# Side-chain preferences of a nanobody against a Kroppenstedtia KTSC domain

A glutamate on a β-strand, met by both backbone and side-chain atoms of the nanobody's CDR2, distinguished the acidic site studied here. The target was a KTSC domain-containing protein from Kroppenstedtia, possibly a single domain of it.

Target sequence: MEDSRYDYDLEKVSYDDLKEILACGREIEFYYKGVRYSITHVASGFSLCRYHSPDPWNFPDDQELLKKARIDGKSLKKIWGEVTVEEIF

Starting nanobody: DVQLVESGGGLVQPGGSLRLSCAASGFTFSKSLMGWFRQAPGKEREFIGAITAVEGRTYYADSEQGRFTISRDNSKNTLYLQMNSLRPEDTAVYYCAKIKYLRRGRVDPSTVGYWGQGTLVTVSS

Modelled complex:
Amino acid sequence: MEDSRYDYDLEKVSYDDLKEILACGREIEFYYKGVRYSITHVASGFSLCRYHSPDPWNFPDDQELLKKARIDGKSLKKIWGEVTVEEIF
Amino acid sequence: DVQLVESGGGLVQPGGSLRLSCAASGFTFSKSLMGWFRQAPGKEREFIGAITAVEGRTYYADSEQGRFTISRDNSKNTLYLQMNSLRPEDTAVYYCAKIKYLRRGRVDPSTVGYWGQGTLVTVSS
């Protein structure tokens, strides 16, 4: 992917931006309802981690993560309007 | 309207300390990436450091030597810069900044969405 113009205003990261971020292989930290989450790269693909949880949820790629990940029983798409993005790597 | 108002600048002797404050209004401070820049006479505005919204993770310019500490109090909508062991070359106008994003190794004035008015720090005998 391009190395110059994919900088996001952290307060204006849409769900469509999240899809682009993950498709480009980047990692993200965010808060939802006071709980910290991260999406990171692991040997098996992508990992969704809740801070202080021993059980990360691994997915083979970004598309499967976006489809199947659940936070409080809701997809990332449904909750994304309520998150605070802390950092994009 | 976004407003960033710095205070705490002034005249200090070499080796002294100052704490700068930046009072923020007109936006949700607790969701914002914030930072400090400075501009010495005849020089371009330079990055000092930044602090993330929730975790308060700090990033400092490579040129910083551990003398400055950035902190924030989200309950008071206030950003701080603690400056210790001050030197005459620290003389500058210090700016509070609301930063749009961090790019690895590249935090410069173009990443800033809003600037404060600045507060002058003079380090002299």

That glutamate, target Glu86, lay in a strand region with Tyr31, Arg36 and Glu87, while the binder's CDR3 ran along a target loop from Asp7 to Glu11. Numbering is sequential along each chain and follows no antibody scheme. Nothing was assayed: all structures and effects on binding were a model's predictions. Each variant was made from, and compared with, the best design so far, called the incumbent.

## 1. Positions 52 and 55

Binder Thr52, which hydrogen-bonded to target Glu86, was changed to Val, and Glu55 to Asn. Glu55 had formed a salt bridge with target Arg36 and hydrogen bonds with Tyr31 and, through its backbone, Glu86. The variant was less likely to bind, by the model. It had no reliable pose, perhaps because Val lacks a hydroxyl and Asn a charge.

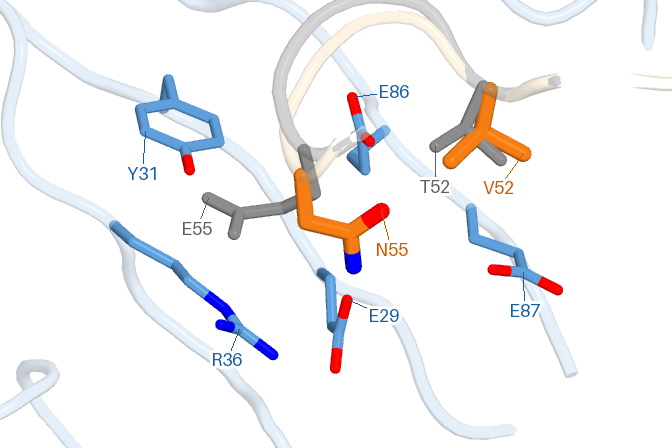
Thr52 to Val and Glu55 to Asn are overlaid on the earlier pose, with old side chains gray, new ones orange and target residues, including Tyr31, Arg36 and Glu86, blue. In every panel, a dashed line is a polar contact in that particular model; the description keeps to bonds found in a majority of the models.

## 2. Positions 54 and 56

This variant changed binder Val54 to Leu and Gly56 to Tyr. Val54 had rested on target Tyr31 and made a backbone hydrogen bond to Glu86, which Gly56 only grazed. The modelled interface deteriorated, and the nanobody could not be placed with confidence. Two larger side chains may have crowded the CDR2 turn.

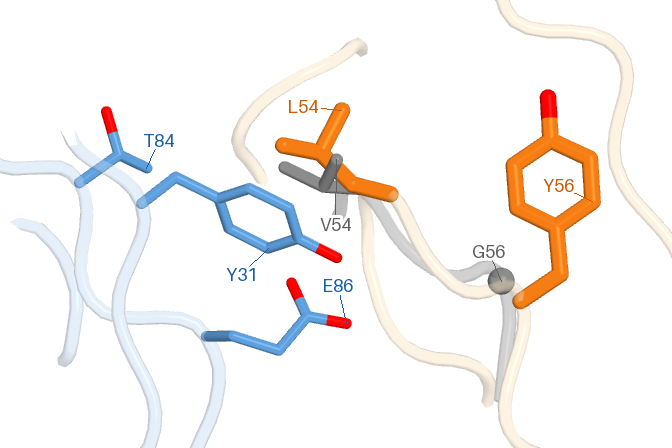
Val54 to Leu and Gly56 to Tyr appear beside target Tyr31, Thr84 and Glu86.

## 3. Positions 100 and 101

In CDR3, Lys100 to Glu was combined with Tyr101 to Leu. The lysine had lain against target Asp9 and paired backbones with Leu10, and the tyrosine had covered Asp7 and Tyr8. Binding became less likely, by the model. No dependable contacts emerged, although a new carboxylate would plausibly be repelled by this acidic loop.

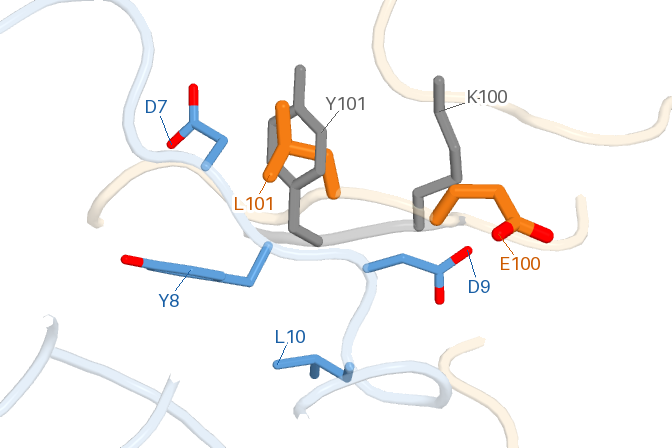
Lys100 to Glu and Tyr101 to Leu are overlaid on the earlier pose near target Asp7 through Leu10.

## 4. Positions 54 and 55

Val54 to Tyr and Glu55 to His replaced two binder residues that both touched target Tyr31 and Glu86. The result was a poorer modelled interface with an uncertain pose. Adjacent rings may have been too bulky where the binder's backbone approached Glu86.

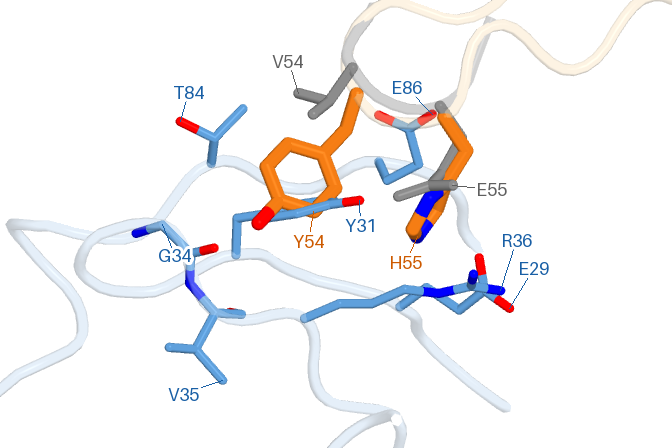
Val54 to Tyr and Glu55 to His are overlaid on the earlier pose near target Tyr31, Arg36 and Glu86.

## 5. Positions 55 and 101

Binder Glu55, the partner of target Arg36, was changed to Thr, and Tyr101, which lay on target Asp7 and Tyr8, to Lys. The model rated this variant less likely to bind. Lysine might have been expected to suit an acidic loop, and without a trustworthy pose the loss went unexplained.

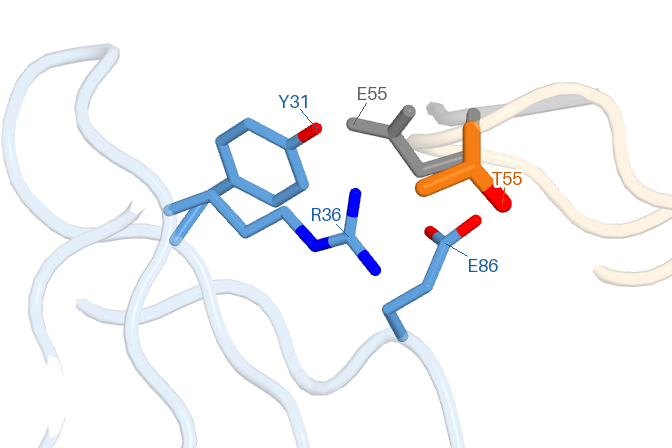
Glu55 to Thr is overlaid on the earlier pose near target Tyr31, Arg36 and Glu86.

## 6. Positions 54 and 56

Val54 to Asn put a polar group where the binder met target Tyr31, and Gly56 to Tyr again put a ring near target Glu86. The modelled interface deteriorated, leaving no settled pose. Both variants with Tyr56 had lost ground, suggesting that the turn needed glycine's flexibility, although each had also lost Val54.

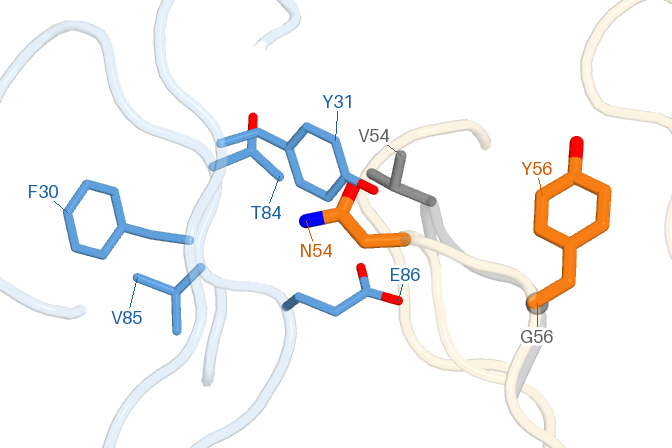
Val54 to Asn and Gly56 to Tyr are overlaid on the earlier pose near target Tyr31, Thr84 and Glu86.

## 7. Positions 31, 55 and 101

Three binder changes came together: Lys31 to Tyr, Glu55 to Trp and Tyr101 to Met. The old residues had touched, respectively, target Thr84, the patch around Arg36, and Asp7 with Tyr8. By the model, the variant was less likely to bind, so the starting design remained the incumbent. The new contacts were too uncertain to explain why.

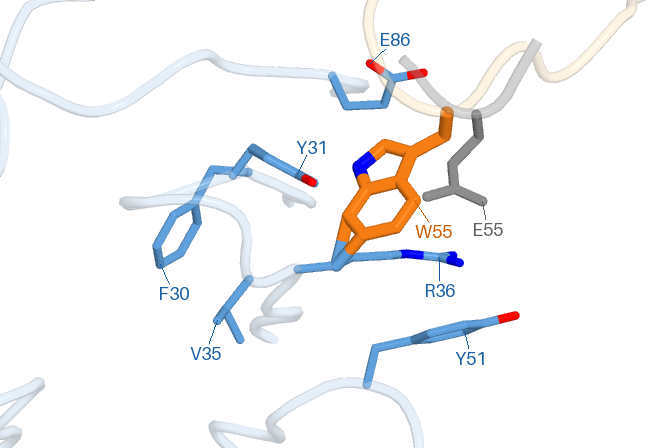
Glu55 to Trp appears with target Tyr31, Arg36, Tyr51 and Glu86.

## 8. Positions 55 and 101

Binder Glu55 to Ser was paired with Tyr101 to His. The glutamate had engaged target Tyr31, Arg36 and Glu86, and the tyrosine Asp7 and Tyr8. The modelled interface improved, and this variant became the incumbent.

Ser55 gave up the Arg36 salt bridge but still touched Tyr31, kept the backbone bond to Glu86 and added a further hydrogen bond to it. His101 touched only Asp7, and binder Val54 now reached target Thr84. A small hydroxyl may have suited Glu86 better than a neighbouring negative charge, though neither change was tested alone.

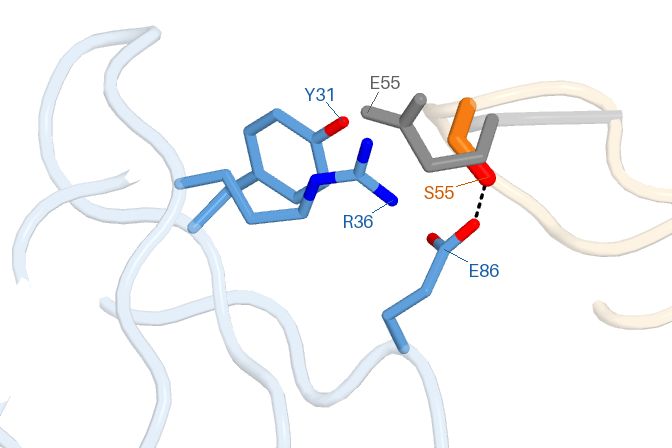
Glu55 to Ser appears with target Tyr31, Arg36 and Glu86.

## 9. Positions 101 and 102

In CDR3, His101, resting on target Asp7, was changed to Thr, and Leu102, which had no stable contact, to Met. The variant was far more likely to bind, by the model, and both changes were carried forward.

Thr101 stayed against Asp7 and hydrogen-bonded to the backbone of target Tyr8. Met102 reached target Glu87, and binder Leu33 regained its starting contact with target Leu10. A short, polar residue at 101 probably let CDR3 fit the loop more closely, while methionine may have added packing.

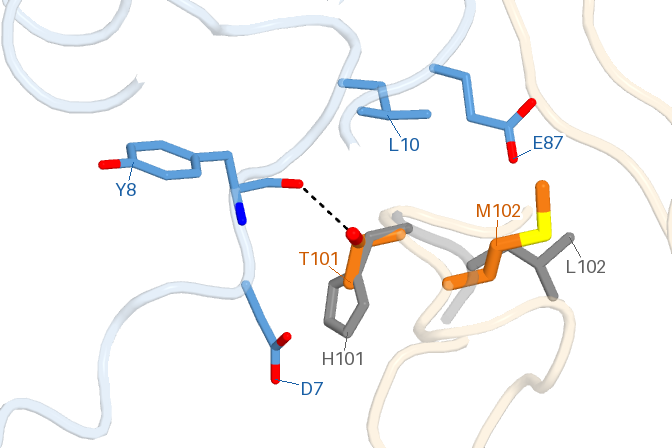
His101 to Thr and Leu102 to Met appear with target Asp7, Tyr8, Leu10 and Glu87.

## 10. Positions 57 and 59

Binder Arg57 was changed to Tyr and Tyr59 to Trp. The arginine had formed salt bridges with target Glu29 and Glu87, despite lying near Arg36, and Tyr59 had hydrogen-bonded to Glu87. The modelled interface deteriorated sharply. No convincing pose remained, plausibly because these acids had lost both a countercharge and a hydroxyl partner.

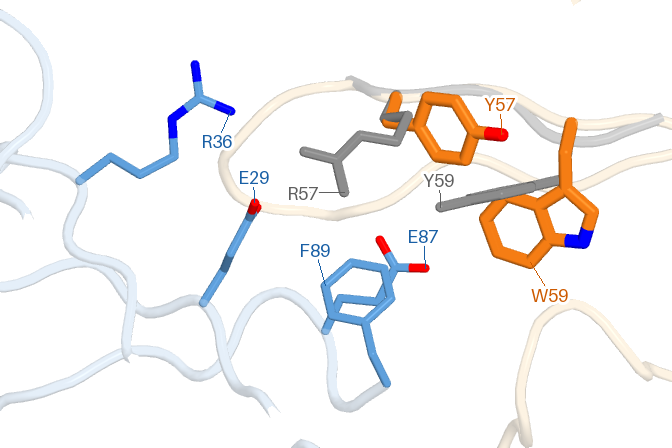
Arg57 to Tyr and Tyr59 to Trp are overlaid on the earlier pose near target Glu29, Arg36, Glu87 and Phe89.

## 11. Positions 99, 102 and 109

The CDR3 changes were Ile99 to Val, Met102 to Leu and Pro109 to Leu. Only Met102 had held a consistent contact, with target Glu87. The predicted likelihood of binding was essentially unchanged, and the incumbent stayed.

Leu102 also lay against Glu87, the other two made no lasting contact, and binder Leu33 slipped off target Leu10. Methionine therefore seemed dispensable, which pointed indirectly to Thr101 in variant 9.

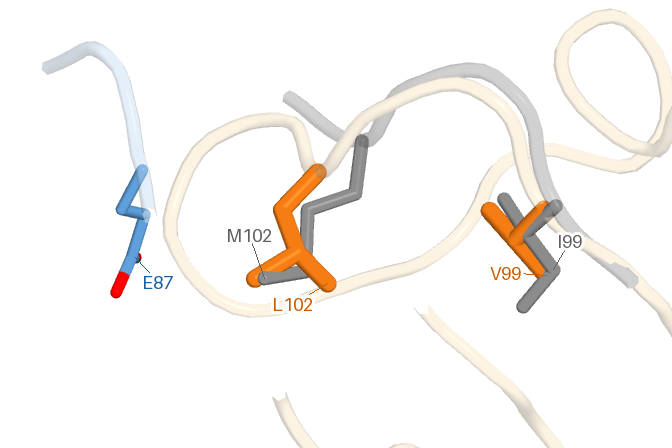
Met102 to Leu and Ile99 to Val appear with target Glu87.

## 12. Positions 59, 101 and 102

This variant combined binder Tyr59 to Leu, Thr101 to His and Met102 to Asn. Tyr59 and Met102 had contacted target Glu87, and Thr101 had met Asp7 and the Tyr8 backbone. By the model, binding became far less likely. The pose was unresolved, possibly because the strand and loop contacts were disturbed at once.

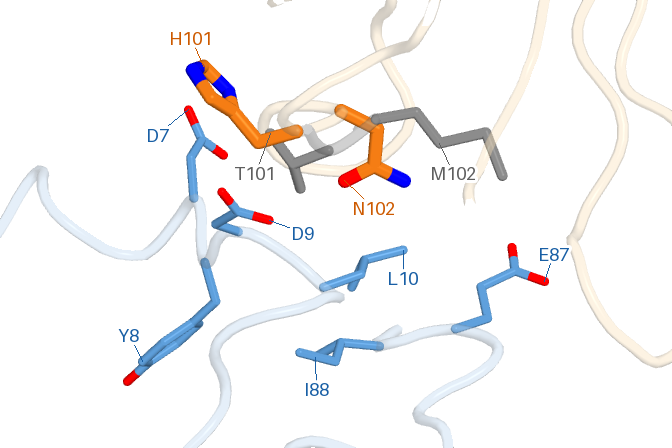
Thr101 to His and Met102 to Asn are overlaid on the earlier pose near target Asp7, Tyr8 and Glu87.

## 13. Positions 101 and 109

Binder Thr101, hydrogen-bonded to the backbone of target Tyr8, was changed back to Tyr, and Pro109, without a regular target partner, to Glu. The modelled interface deteriorated.

Tyr101 covered target Asp7 and Tyr8 without that bond, Glu109 found no partner, and binder Thr52 gained contact with target Glu87. The ring may have fitted the loop less well, or the added negative charge may have been unfavourable against an acidic target.

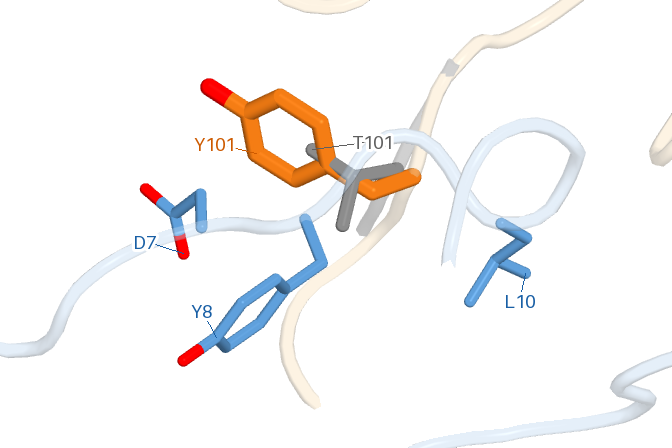
Thr101 to Tyr appears with target Asp7, Tyr8 and Leu10.

## 14. Positions 104, 106 and 111

Arg104 to Gly, Arg106 to Tyr and Thr111 to Leu altered CDR3 residues that had no persistent target contact. The model found the variant more likely to bind, and it became the incumbent.

Only Leu111 reached the target, at Asp7. Binder Thr101 exchanged its hydrogen bond to target Tyr8 for packing against it, so that bond appeared inessential. The leucine's added surface may have helped, but so might a reshaping of CDR3 by the other changes.

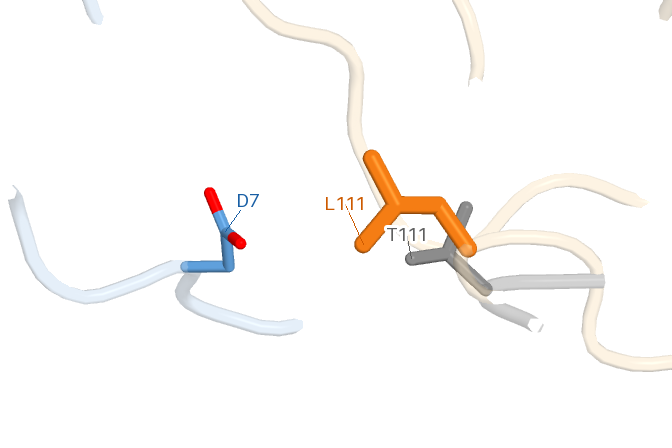
Thr111 to Leu appears beside target Asp7.

## 15. Positions 32 and 55

Binder Ser32, hydrogen-bonded to target Glu11, was changed to Arg, and Ser55, hydrogen-bonded to target Glu86, to Phe. A large deterioration of the modelled interface followed.

Yet Arg32 formed a salt bridge with Glu11, and Phe55 spread over target Tyr31, Arg36 and Glu86 while keeping its backbone bond. These contacts did not readily explain the loss. Two small hydrogen-bonding side chains may simply have fitted better than their bulky replacements.

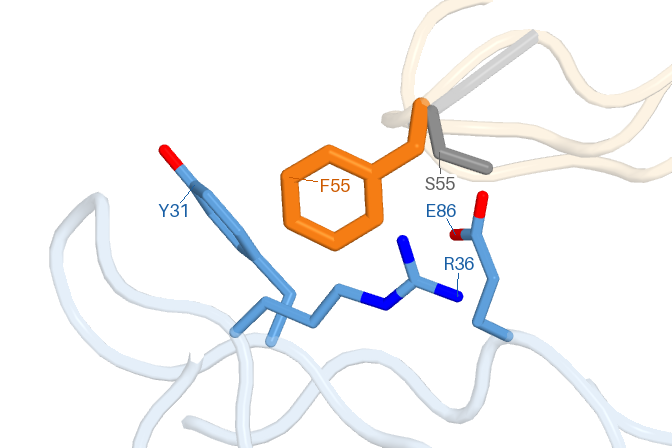
Ser55 to Phe appears with target Tyr31, Arg36 and Glu86.

## 16. Positions 54 and 103

Binder Val54 to His was combined with Arg103 to His. The valine had touched target Tyr31 and Thr84, while the arginine had salt-bridged to Asp7 and hydrogen-bonded to the Arg5 backbone. The variant was much less likely to bind, by the model, and lacked a credible pose. Histidine, polar and mostly uncharged, probably reproduced neither valine's compact packing nor arginine's charge and reach.

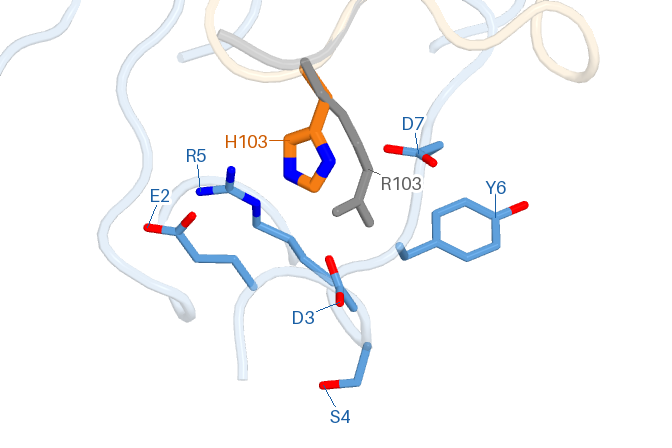
Arg103 to His appears with target Glu2 through Asp7.

## The resulting design

Variant 14 was the best overall and was far more likely to bind, by the model, than the start. It differed by Ser55, Thr101, Met102, Gly104, Tyr106 and Leu111, and its interface was predicted with confidence.

Final nanobody: DVQLVESGGGLVQPGGSLRLSCAASGFTFSKSLMGWFRQAPGKEREFIGAITAVSGRTYYADSEQGRFTISRDNSKNTLYLQMNSLRPEDTAVYYCAKIKTMRGGYVDPSLVGYWGQGTLVTVSS

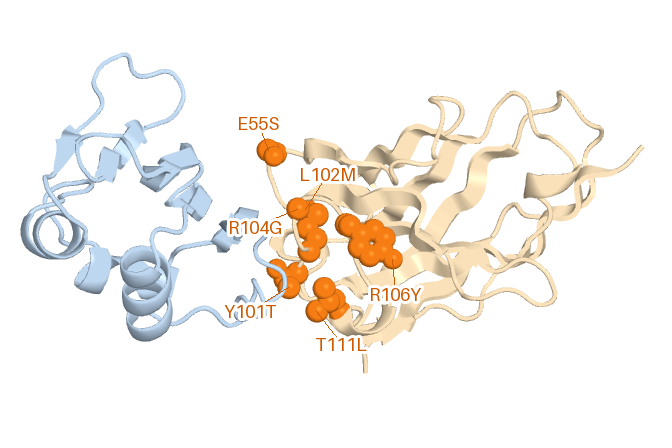
The whole final complex is shown with the target pale blue, the binder pale orange and side chains that differ from the start as orange spheres.

## What the predictions favoured

At the target's strands, the predictions favoured a compact CDR2. Small hydroxyl residues at binder positions 52 and 55 bonded to target Glu86, Val54 lay against Tyr31 and Thr84, and position 56 remained glycine. Binder Arg57 supplied a countercharge for target Glu29 and Glu87, and Tyr59 a hydroxyl for Glu87.

Along the target's loop, the favoured design paired binder Lys98 and Ser32 with Glu11, Arg103 with Asp7, and the Lys100 backbone with Leu10. It had a short threonine at 101 and leucine at 111, while either Met or Leu served at 102. Positive charge seemed useful where it met a particular acid, since the unpaired Arg104 and Arg106 could be replaced.

The predictions disfavoured variants with rings at binder positions 54 to 56, arginine at 32, new acids in CDR3, or the loss of Arg57, Tyr59 or Arg103. Because every variant combined changes, these preferences remain inferences about individual positions.